Engineer: The target is a nuclear transport factor 2 family protein from Flavobacteriaceae.

Target sequence: MGLKKPLPTKKIPSKIKMKENHRIKQAIIDFVKGGDTSDVELLDKVLHKDFRVTNNGFMGTSGITIVTKNEYLNKIKSGVFGGLPRQLEILEIDQSGKIASVKLRIESAENDFISYNSFVLDADKEWKLINNLAVVKSKKNELK

Starting minibinder: GVILTPFQEKALNVLRREKKENGGTISLEKVQEILKAMFFDQQQPAELYDETVELLYSIVTGE

A model of the two together, with the target as the first chain:
């Protein structure tokens, strides 16, 4: 800082936040692309080691269903998960320090759903997806 | 069915691969297992599960 220009906290957080928002946006795009193209290597890179997919009330059951990172990647590799084109819309990125939440709308030919995606900044300064929480949107809130 | 959704088409192809890898047969239990996982991944409405299993099991075992 040879120019003696102070770094205003509001400007520095805003510029840093925009850069980090871009990195977080790219990470969520990579997650969706990795799923859609069955790219196990890309998914392994973007997913935190403790990544979980969490669903509440899957198929009308009461309770929480959790899929681990290894289970998720194995099902991508086998073709049981992923491999269908989706259109995503990023509705919100909310970053605070080393954590972030991304709200997505995901559209396929057959349904439209909202997911909440939690990210952490790891020790290597990479944003990793650690939780995907999704609900299927239906007309008039048919989900219970 | 003559009219399959993109999801059903992919699911049928997954079932066909499993059948081929299993010596030309596939059990109802395996079809149920695979479709349950695919329903989870693609957030398919739960009320479509039983009819989708019945439809795709009939197609894949009739080939």
């Amino acid at each position: 800082m040879g120019l003696k220009k102070p770094l205003p906290t509001k400007k520095i957080p805003s510029k840093i936040k925009m850069k980090e928002n871009h990195r977080i946006k790219q990470a969520i795009i990579d997650f969706v692309k990795g799923g859609d193209t069955s790219d196990v290597e890309l998914l392994d890179k973007v997913l935190h080691k403790d990544f979980r997919v969490t669903n509440n009330g899957f198929m009308g059951t009461s309770g929480i269903t959790i899929v681990t990172k290894n289970e998720y990647l194995n099902k991508i590799k086998s073709g049981v998960f992923g491999g269908l084109p989706r259109q995503l819309e990023i509705l919100e990125i909310d970053q605070s320090g080393k954590i972030a939440s991304v709200k997505l709308r995901i559209e396929s030919a057959e349904n439209d759903f909202i997911s909440y995606n939690s990210f952490v900044l790891d020790a290597d300064k990479e944003w990793k997806l650690i939780n995907n929480l999704a609900v299927v949107k239906s007309k008039k809130n048919e989900l219970k | 069915g003559v009219i399959l959704t993109p999801f059903q088409e992919k699911a049928l192809n997954v079932l066909r691969r499993e059948k081929k890898e299993n010596g030309g047969t596939i059990s109802l239990e395996k079809v149920q297992e695979i479709l349950k996982a695919m329903f989870f991944d693609q957030q398919q409405p739960a009320e479509l599960y039983d009819e989708t299993v019945e439809l795709l099991y009939s197609i894949v075992t009739g080939e």

All the structures and binding outcomes we discuss are computed predictions, not measurements.

In the first round, should the binder's Q43V variant bind worse than the starting design?

Analyst: Yes, it is predicted to bind worse. Binder Q43, in a loop, hydrogen-bonds to target N55 and, through its backbone, to N111, while resting against F113 and V136. Valine is shorter and nonpolar, so it probably lacks the reach and bonding this spot favours. The starting design remains the current lead.

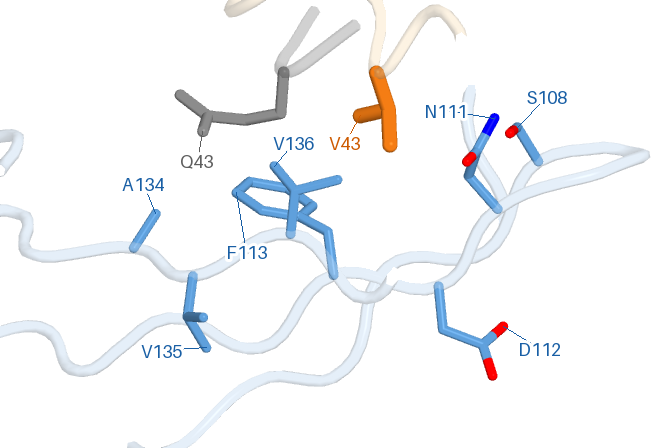
Q43V near target N111, F113 and V136, with the old side chain gray, the new one orange and target residues blue. The close-ups each come from a single predicted structure, whose polar contacts are dashed; some don't hold up in repeat predictions, and the text doesn't count them.

Engineer: Is M38Y expected to hold the target more tightly?

Analyst: Seemingly not; its modelled grip loosens. Binder M38, in helix 2, lies against target V80. The variant has no reliable placement, but a rigid ring may fit there less well than flexible methionine.

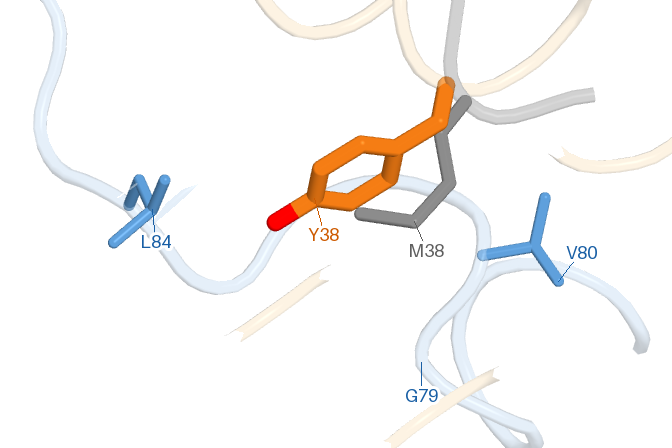
M38Y beside target G79, V80 and L84.

Engineer: Which way should Q42I shift affinity?

Analyst: Neither way; predicted affinity is about unchanged. In binder helix 2, isoleucine keeps glutamine's contact with target L84 but loses the backbone hydrogen bond to target N111. Binder K10 gains one to the backbone of target G82, perhaps compensating. The lead keeps Q42.

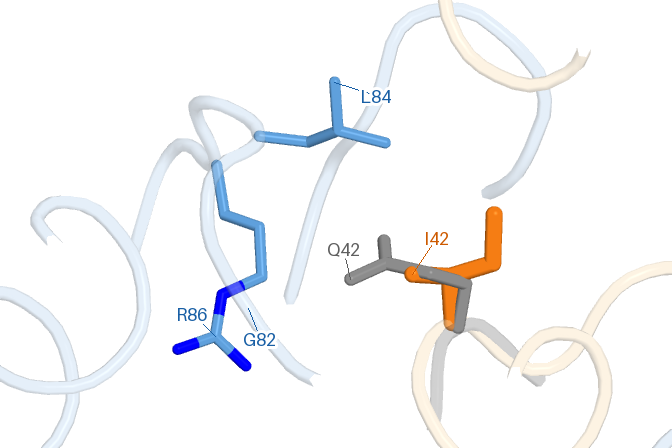
Q42I beside target G82, L84 and R86.

Engineer: Does D41E favour binding or disfavour it?

Analyst: It disfavours it in the prediction. Binder D41, in helix 2, touches target F81 and hydrogen-bonds to the backbone of G82. Glutamate keeps the charge, so its extra carbon may put the carboxylate out of position.

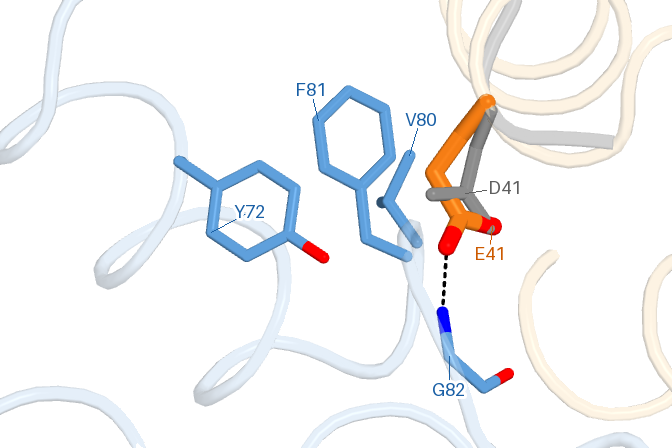
D41E near target Y72, F81 and G82.

Engineer: Should R17Q+M38F bind worse than the current lead?

Analyst: Yes, weaker binding is expected. Binder R17, in helix 1, only grazes target S78, while binder M38 meets target V80. A second setback with a ring at 38 suggests a poor fit, though R17Q could contribute.

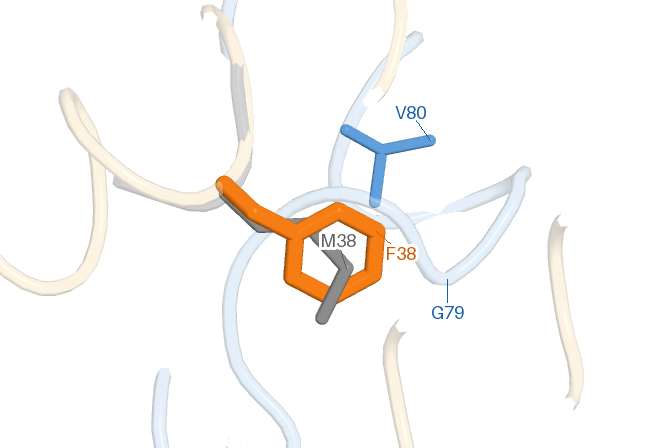
M38F beside target G79 and V80.

Engineer: Is A37K+D41W+Q44K+A46H predicted to grip more tightly?

Analyst: No, its computed grip loosens greatly. Binder A37 sits against target K75, where lysine would bring like charges together. Tryptophan and histidine add bulk near target F81 and M59, respectively, while binder Q44 only brushes target E110 and N111. No single replacement can be blamed.

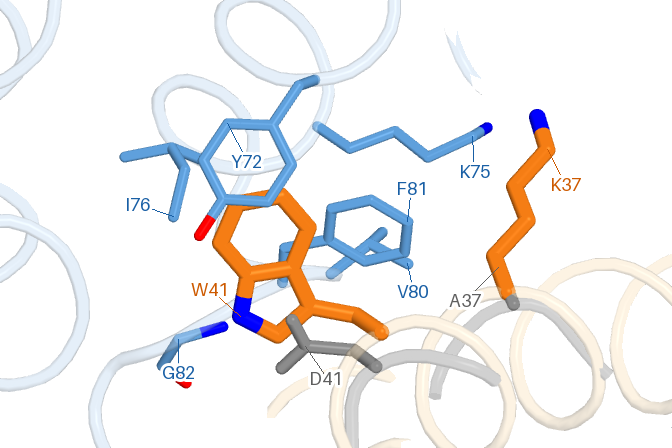
D41W and A37K, overlaid on the earlier design's pose, near target Y72, K75 and F81.

Engineer: Where do you expect R17E+F40N+Q44H+A46N to move affinity?

Analyst: Downward; predicted affinity drops. Binder F40, in helix 2, nestles among target V53, N55, F58, T65, V67 and F81. Small, polar asparagine would fill this largely hydrophobic pocket poorly, a plausible cause, although the other replacements may matter too.

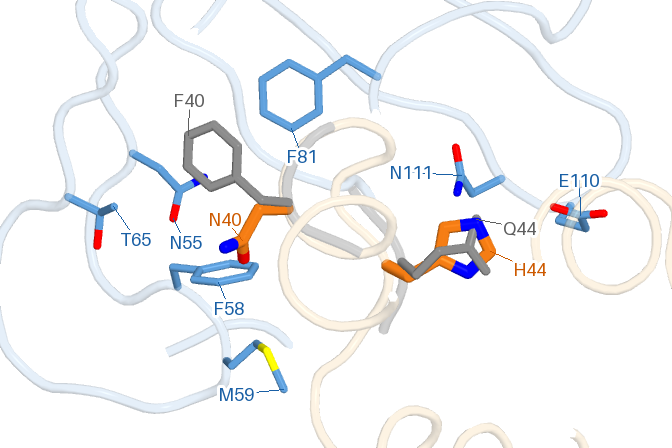
F40N and Q44H, overlaid on the earlier design's pose, near target F58, F81 and N111.

Engineer: Does F7L+Q44N help binding or hinder it?

Analyst: It is predicted to help, and both replacements enter the current lead. In the binder's loop, N44 hydrogen-bonds to target N111, which glutamine hardly reached, and neighbouring Q43 gains contact with target A134. In helix 1, binder F7 leaned on target L84 and made a backbone hydrogen bond to E110; leucine only skims them. The loop may supply the gain, but the pair is not separated.

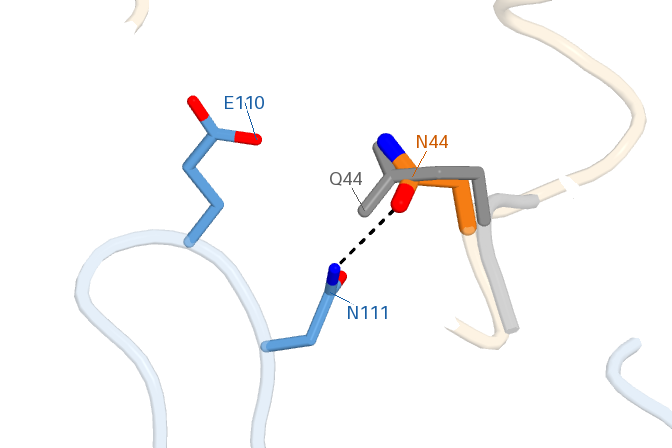
Q44N beside target E110 and N111.

Engineer: Should V14P+F39I+P45A+E47S bind worse than this lead?

Analyst: Yes, far worse, by prediction. Binder V14, F39 and P45 make only glancing contacts, while binder E47 lies against target K139. Proline could disrupt helix 1, and serine gives up a likely charge attraction.

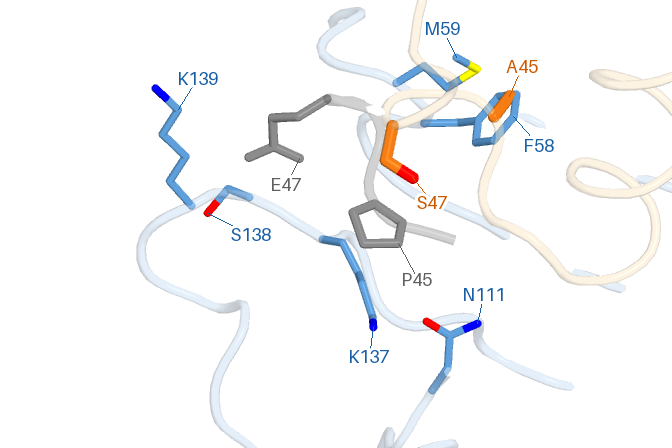
E47S and P45A, overlaid on the earlier design's pose, near target N111 and K139.

Engineer: Would you expect P6E+Y49V to hold on more tightly?

Analyst: No, the modelled hold is much looser. Binder P6, in helix 1, lightly touches target L84, A109 and E110, and glutamate might repel that last residue. Binder Y49, in helix 3, covers target M59, which valine may not reach.

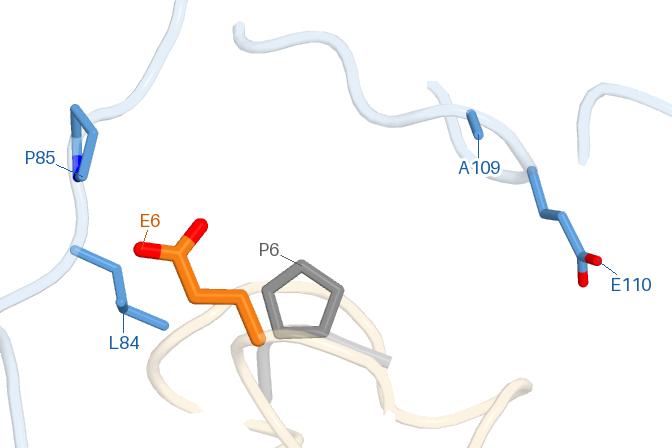
P6E near target L84, A109 and E110.

Engineer: Predict the direction in which Q42E shifts affinity.

Analyst: Sharply downward, in the computation. Binder Q42 contacts target L84 and bonds through its backbone to target N111. Since isoleucine was tolerated, the cost may lie in placing a charge against that leucine in this lead.

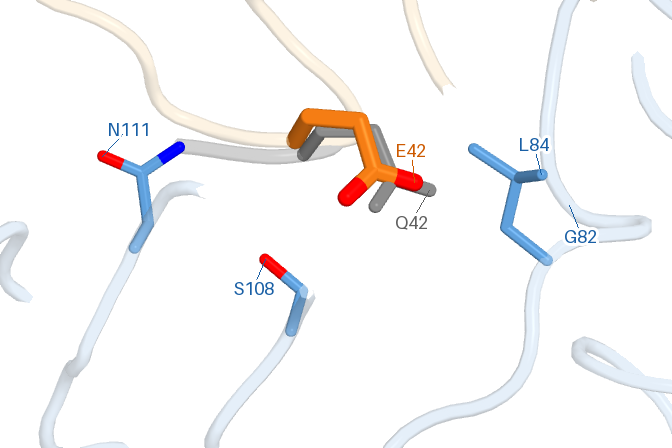
Q42E near target L84, S108 and N111.

Engineer: Is R17M+F40V favourable for binding or unfavourable?

Analyst: Strongly unfavourable, the prediction says. Binder R17 now hydrogen-bonds to the backbone of target S78, which methionine's side chain cannot mimic. Valine at 40 stays hydrophobic but probably underfills the pocket by target F58 and F81. Either loss could matter.

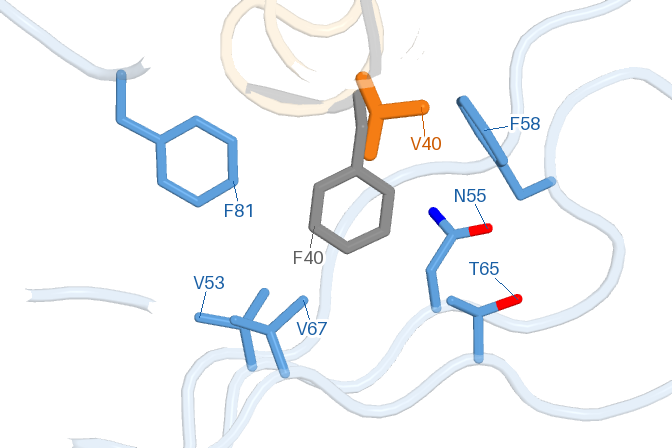
F40V, overlaid on the earlier design's pose, among target V53, F58, V67 and F81.

Engineer: Should F39I+F40E+N44K+Y49L bind worse than the current lead?

Analyst: Yes, it is modelled as worse. Glutamate would put a charge in the greasy pocket that binder F40 fills. The variant also replaces the asparagine bonded to target N111 and the ring against target M59, so the cause is uncertain.

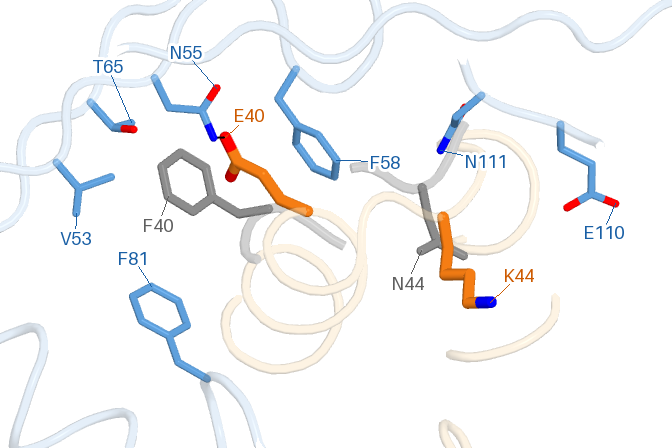
F40E and N44K near target F58, F81, E110 and N111.

Engineer: Is K36R+D41Y+Q43R+Y49F expected to hold the target more tightly?

Analyst: Seemingly yes; its predicted grip tightens, and it becomes the current lead. Binder Y41 trades aspartate's bond to target G82 for one to R86, and spreads its ring against target Y72, F81, G82 and R86. Binder R43 keeps contact with target F113 and A134, adding a hydrogen bond to N132 and a backbone one to N111. Binder R36 and F49 both touch target M59.

Some packing goes: binder position 36 with target F58, binder T5 with target E110, and binder Q42 with target L84. Positions 41 and 43 look like the main gains, but neither is isolated.

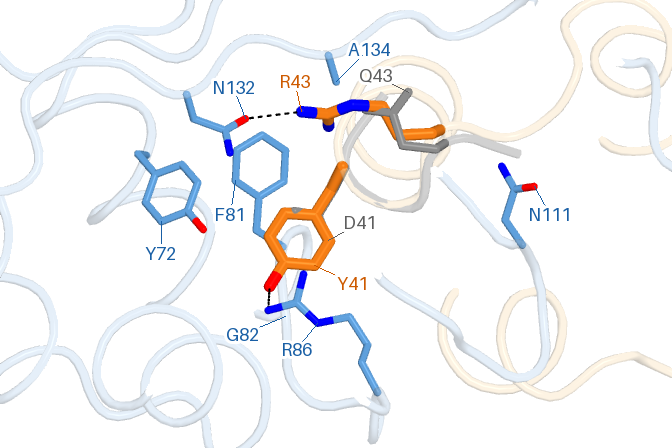
Q43R and D41Y near target Y72, F81, R86 and N132.

Engineer: On this lead, which way should Q42E move affinity?

Analyst: Upward; predicted affinity rises, and E42 is carried forward. Its backbone bond to target N111 persists, while binder K10 switches its hydrogen bonding from the backbone of target G79 to those of V80 and G82. The same replacement was very costly earlier. Position 42 no longer presses against target L84, which may make a charge easier to accommodate.

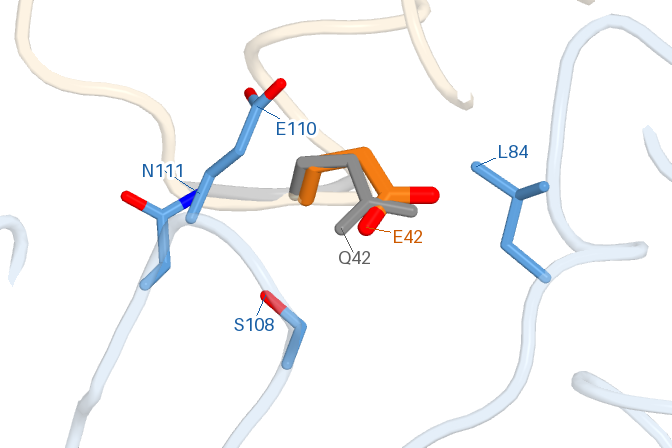
Q42E near target L84, E110 and N111.

Engineer: Does T5I+R36Q+N44Y+E47R favour binding or disfavour it?

Analyst: It heavily disfavours predicted binding. Binder T5 and N44 hydrogen-bond to target E110 and N111, respectively, and binder R36 now rests on target F58. All are replaced, and E47R puts a positive charge beside target K139, where repulsion is plausible.

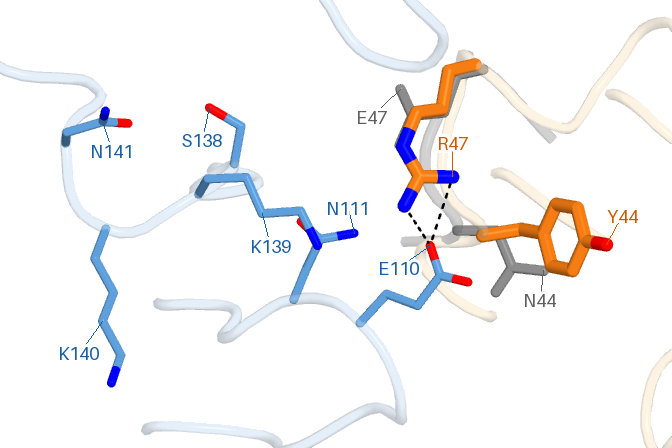
E47R and N44Y near target E110, N111 and K139.

Engineer: Should A37R+E47Q bind worse than the current lead?

Analyst: Yes, it is expected to be far worse. Arginine at binder position 37 may crowd and repel target K75, while glutamine removes the negative charge next to target K139. Without a dependable model of the complex, both remain inferences.

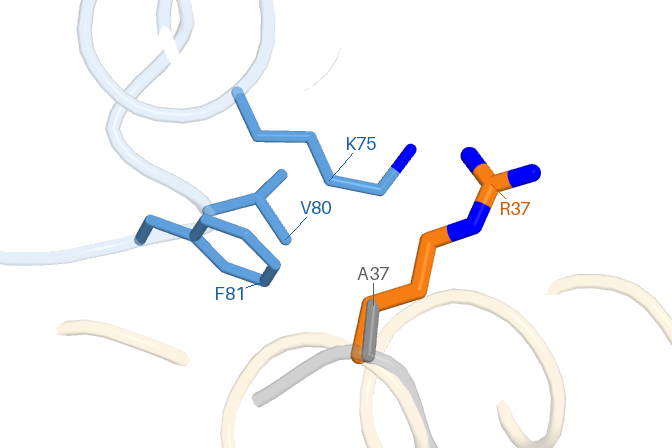
A37R, overlaid on the earlier design's pose, near target K75, V80 and F81.

Engineer: Is N44L predicted to hold on more tightly?

Analyst: Yes, its computed grip is firmer, and L44 joins the lead. Leucine gives up the hydrogen bond to target N111 and settles against target E110, presumably along its carbon atoms. Binder E42 also gains contact with target E110, and binder E47 with target S138. The added packing seems to outweigh the lost bond.

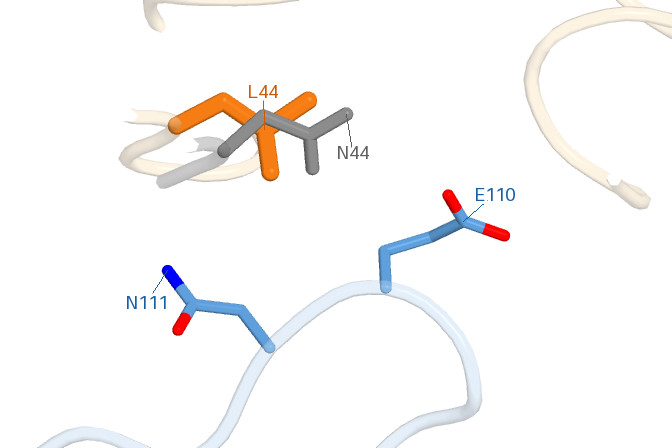
N44L beside target E110 and N111.

Engineer: What shift in affinity do you predict for K10E+A37Y+A46L+F49Y?

Analyst: A steep predicted drop. Binder K10 bonds to the backbones of target V80 and G82, and glutamate cannot donate those hydrogen bonds. The other replacements add bulk against target K75 and M59, so crowding may contribute.

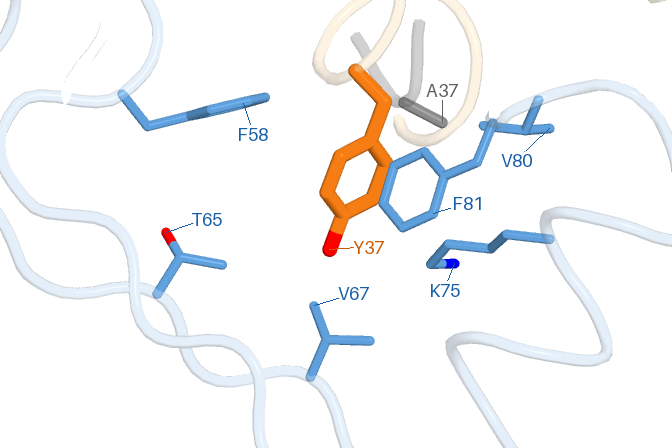
A37Y near target K75, V80 and F81.

Engineer: Which design comes out best overall?

Analyst: The one carrying F7L+K36R+D41Y+Q42E+Q43R+Q44L+Y49F. It is predicted to bind far better than the start, with a confidently modelled interface.

Final sequence: GVILTPLQEKALNVLRREKKENGGTISLEKVQEILRAMFFYERLPAELFDETVELLYSIVTGE

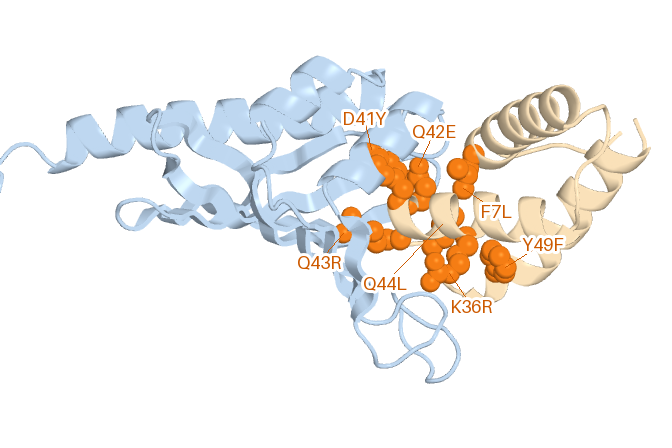
The whole final complex, with the target pale blue, the binder pale orange and side chains that differ from the start as orange spheres.

Engineer: What does this target want from a binder?

Analyst: The predictions favour an interface centred on binder positions 40 to 44. Phenylalanine at 40 fills the target's hydrophobic pocket, and tyrosine at 41 offers both a ring and a hydrogen bond to target R86. A long donor, arginine, at 43 reaches target N55 and N132. Leucine at 44 lies against target E110, while the backbone at 42 and 43 bonds to target N111. Glutamate at 42 depends on context, helping only after the round that changed its neighbours.

Around that centre, they favour keeping binder K10 and R17 as donors to the target's backbone, flexible M38 against target V80, small A37 beside target K75, A46 and an aromatic 49 against target M59, and acidic E47 near target K139. Most of that evidence comes from combined replacements, so it is less certain.

On their own, valine at 43, tyrosine at 38 and glutamate at 41 each lower predicted binding. The combined rounds also suggest avoiding small or polar residues at 40, proline within helix 1, and positive charges facing the target's lysines.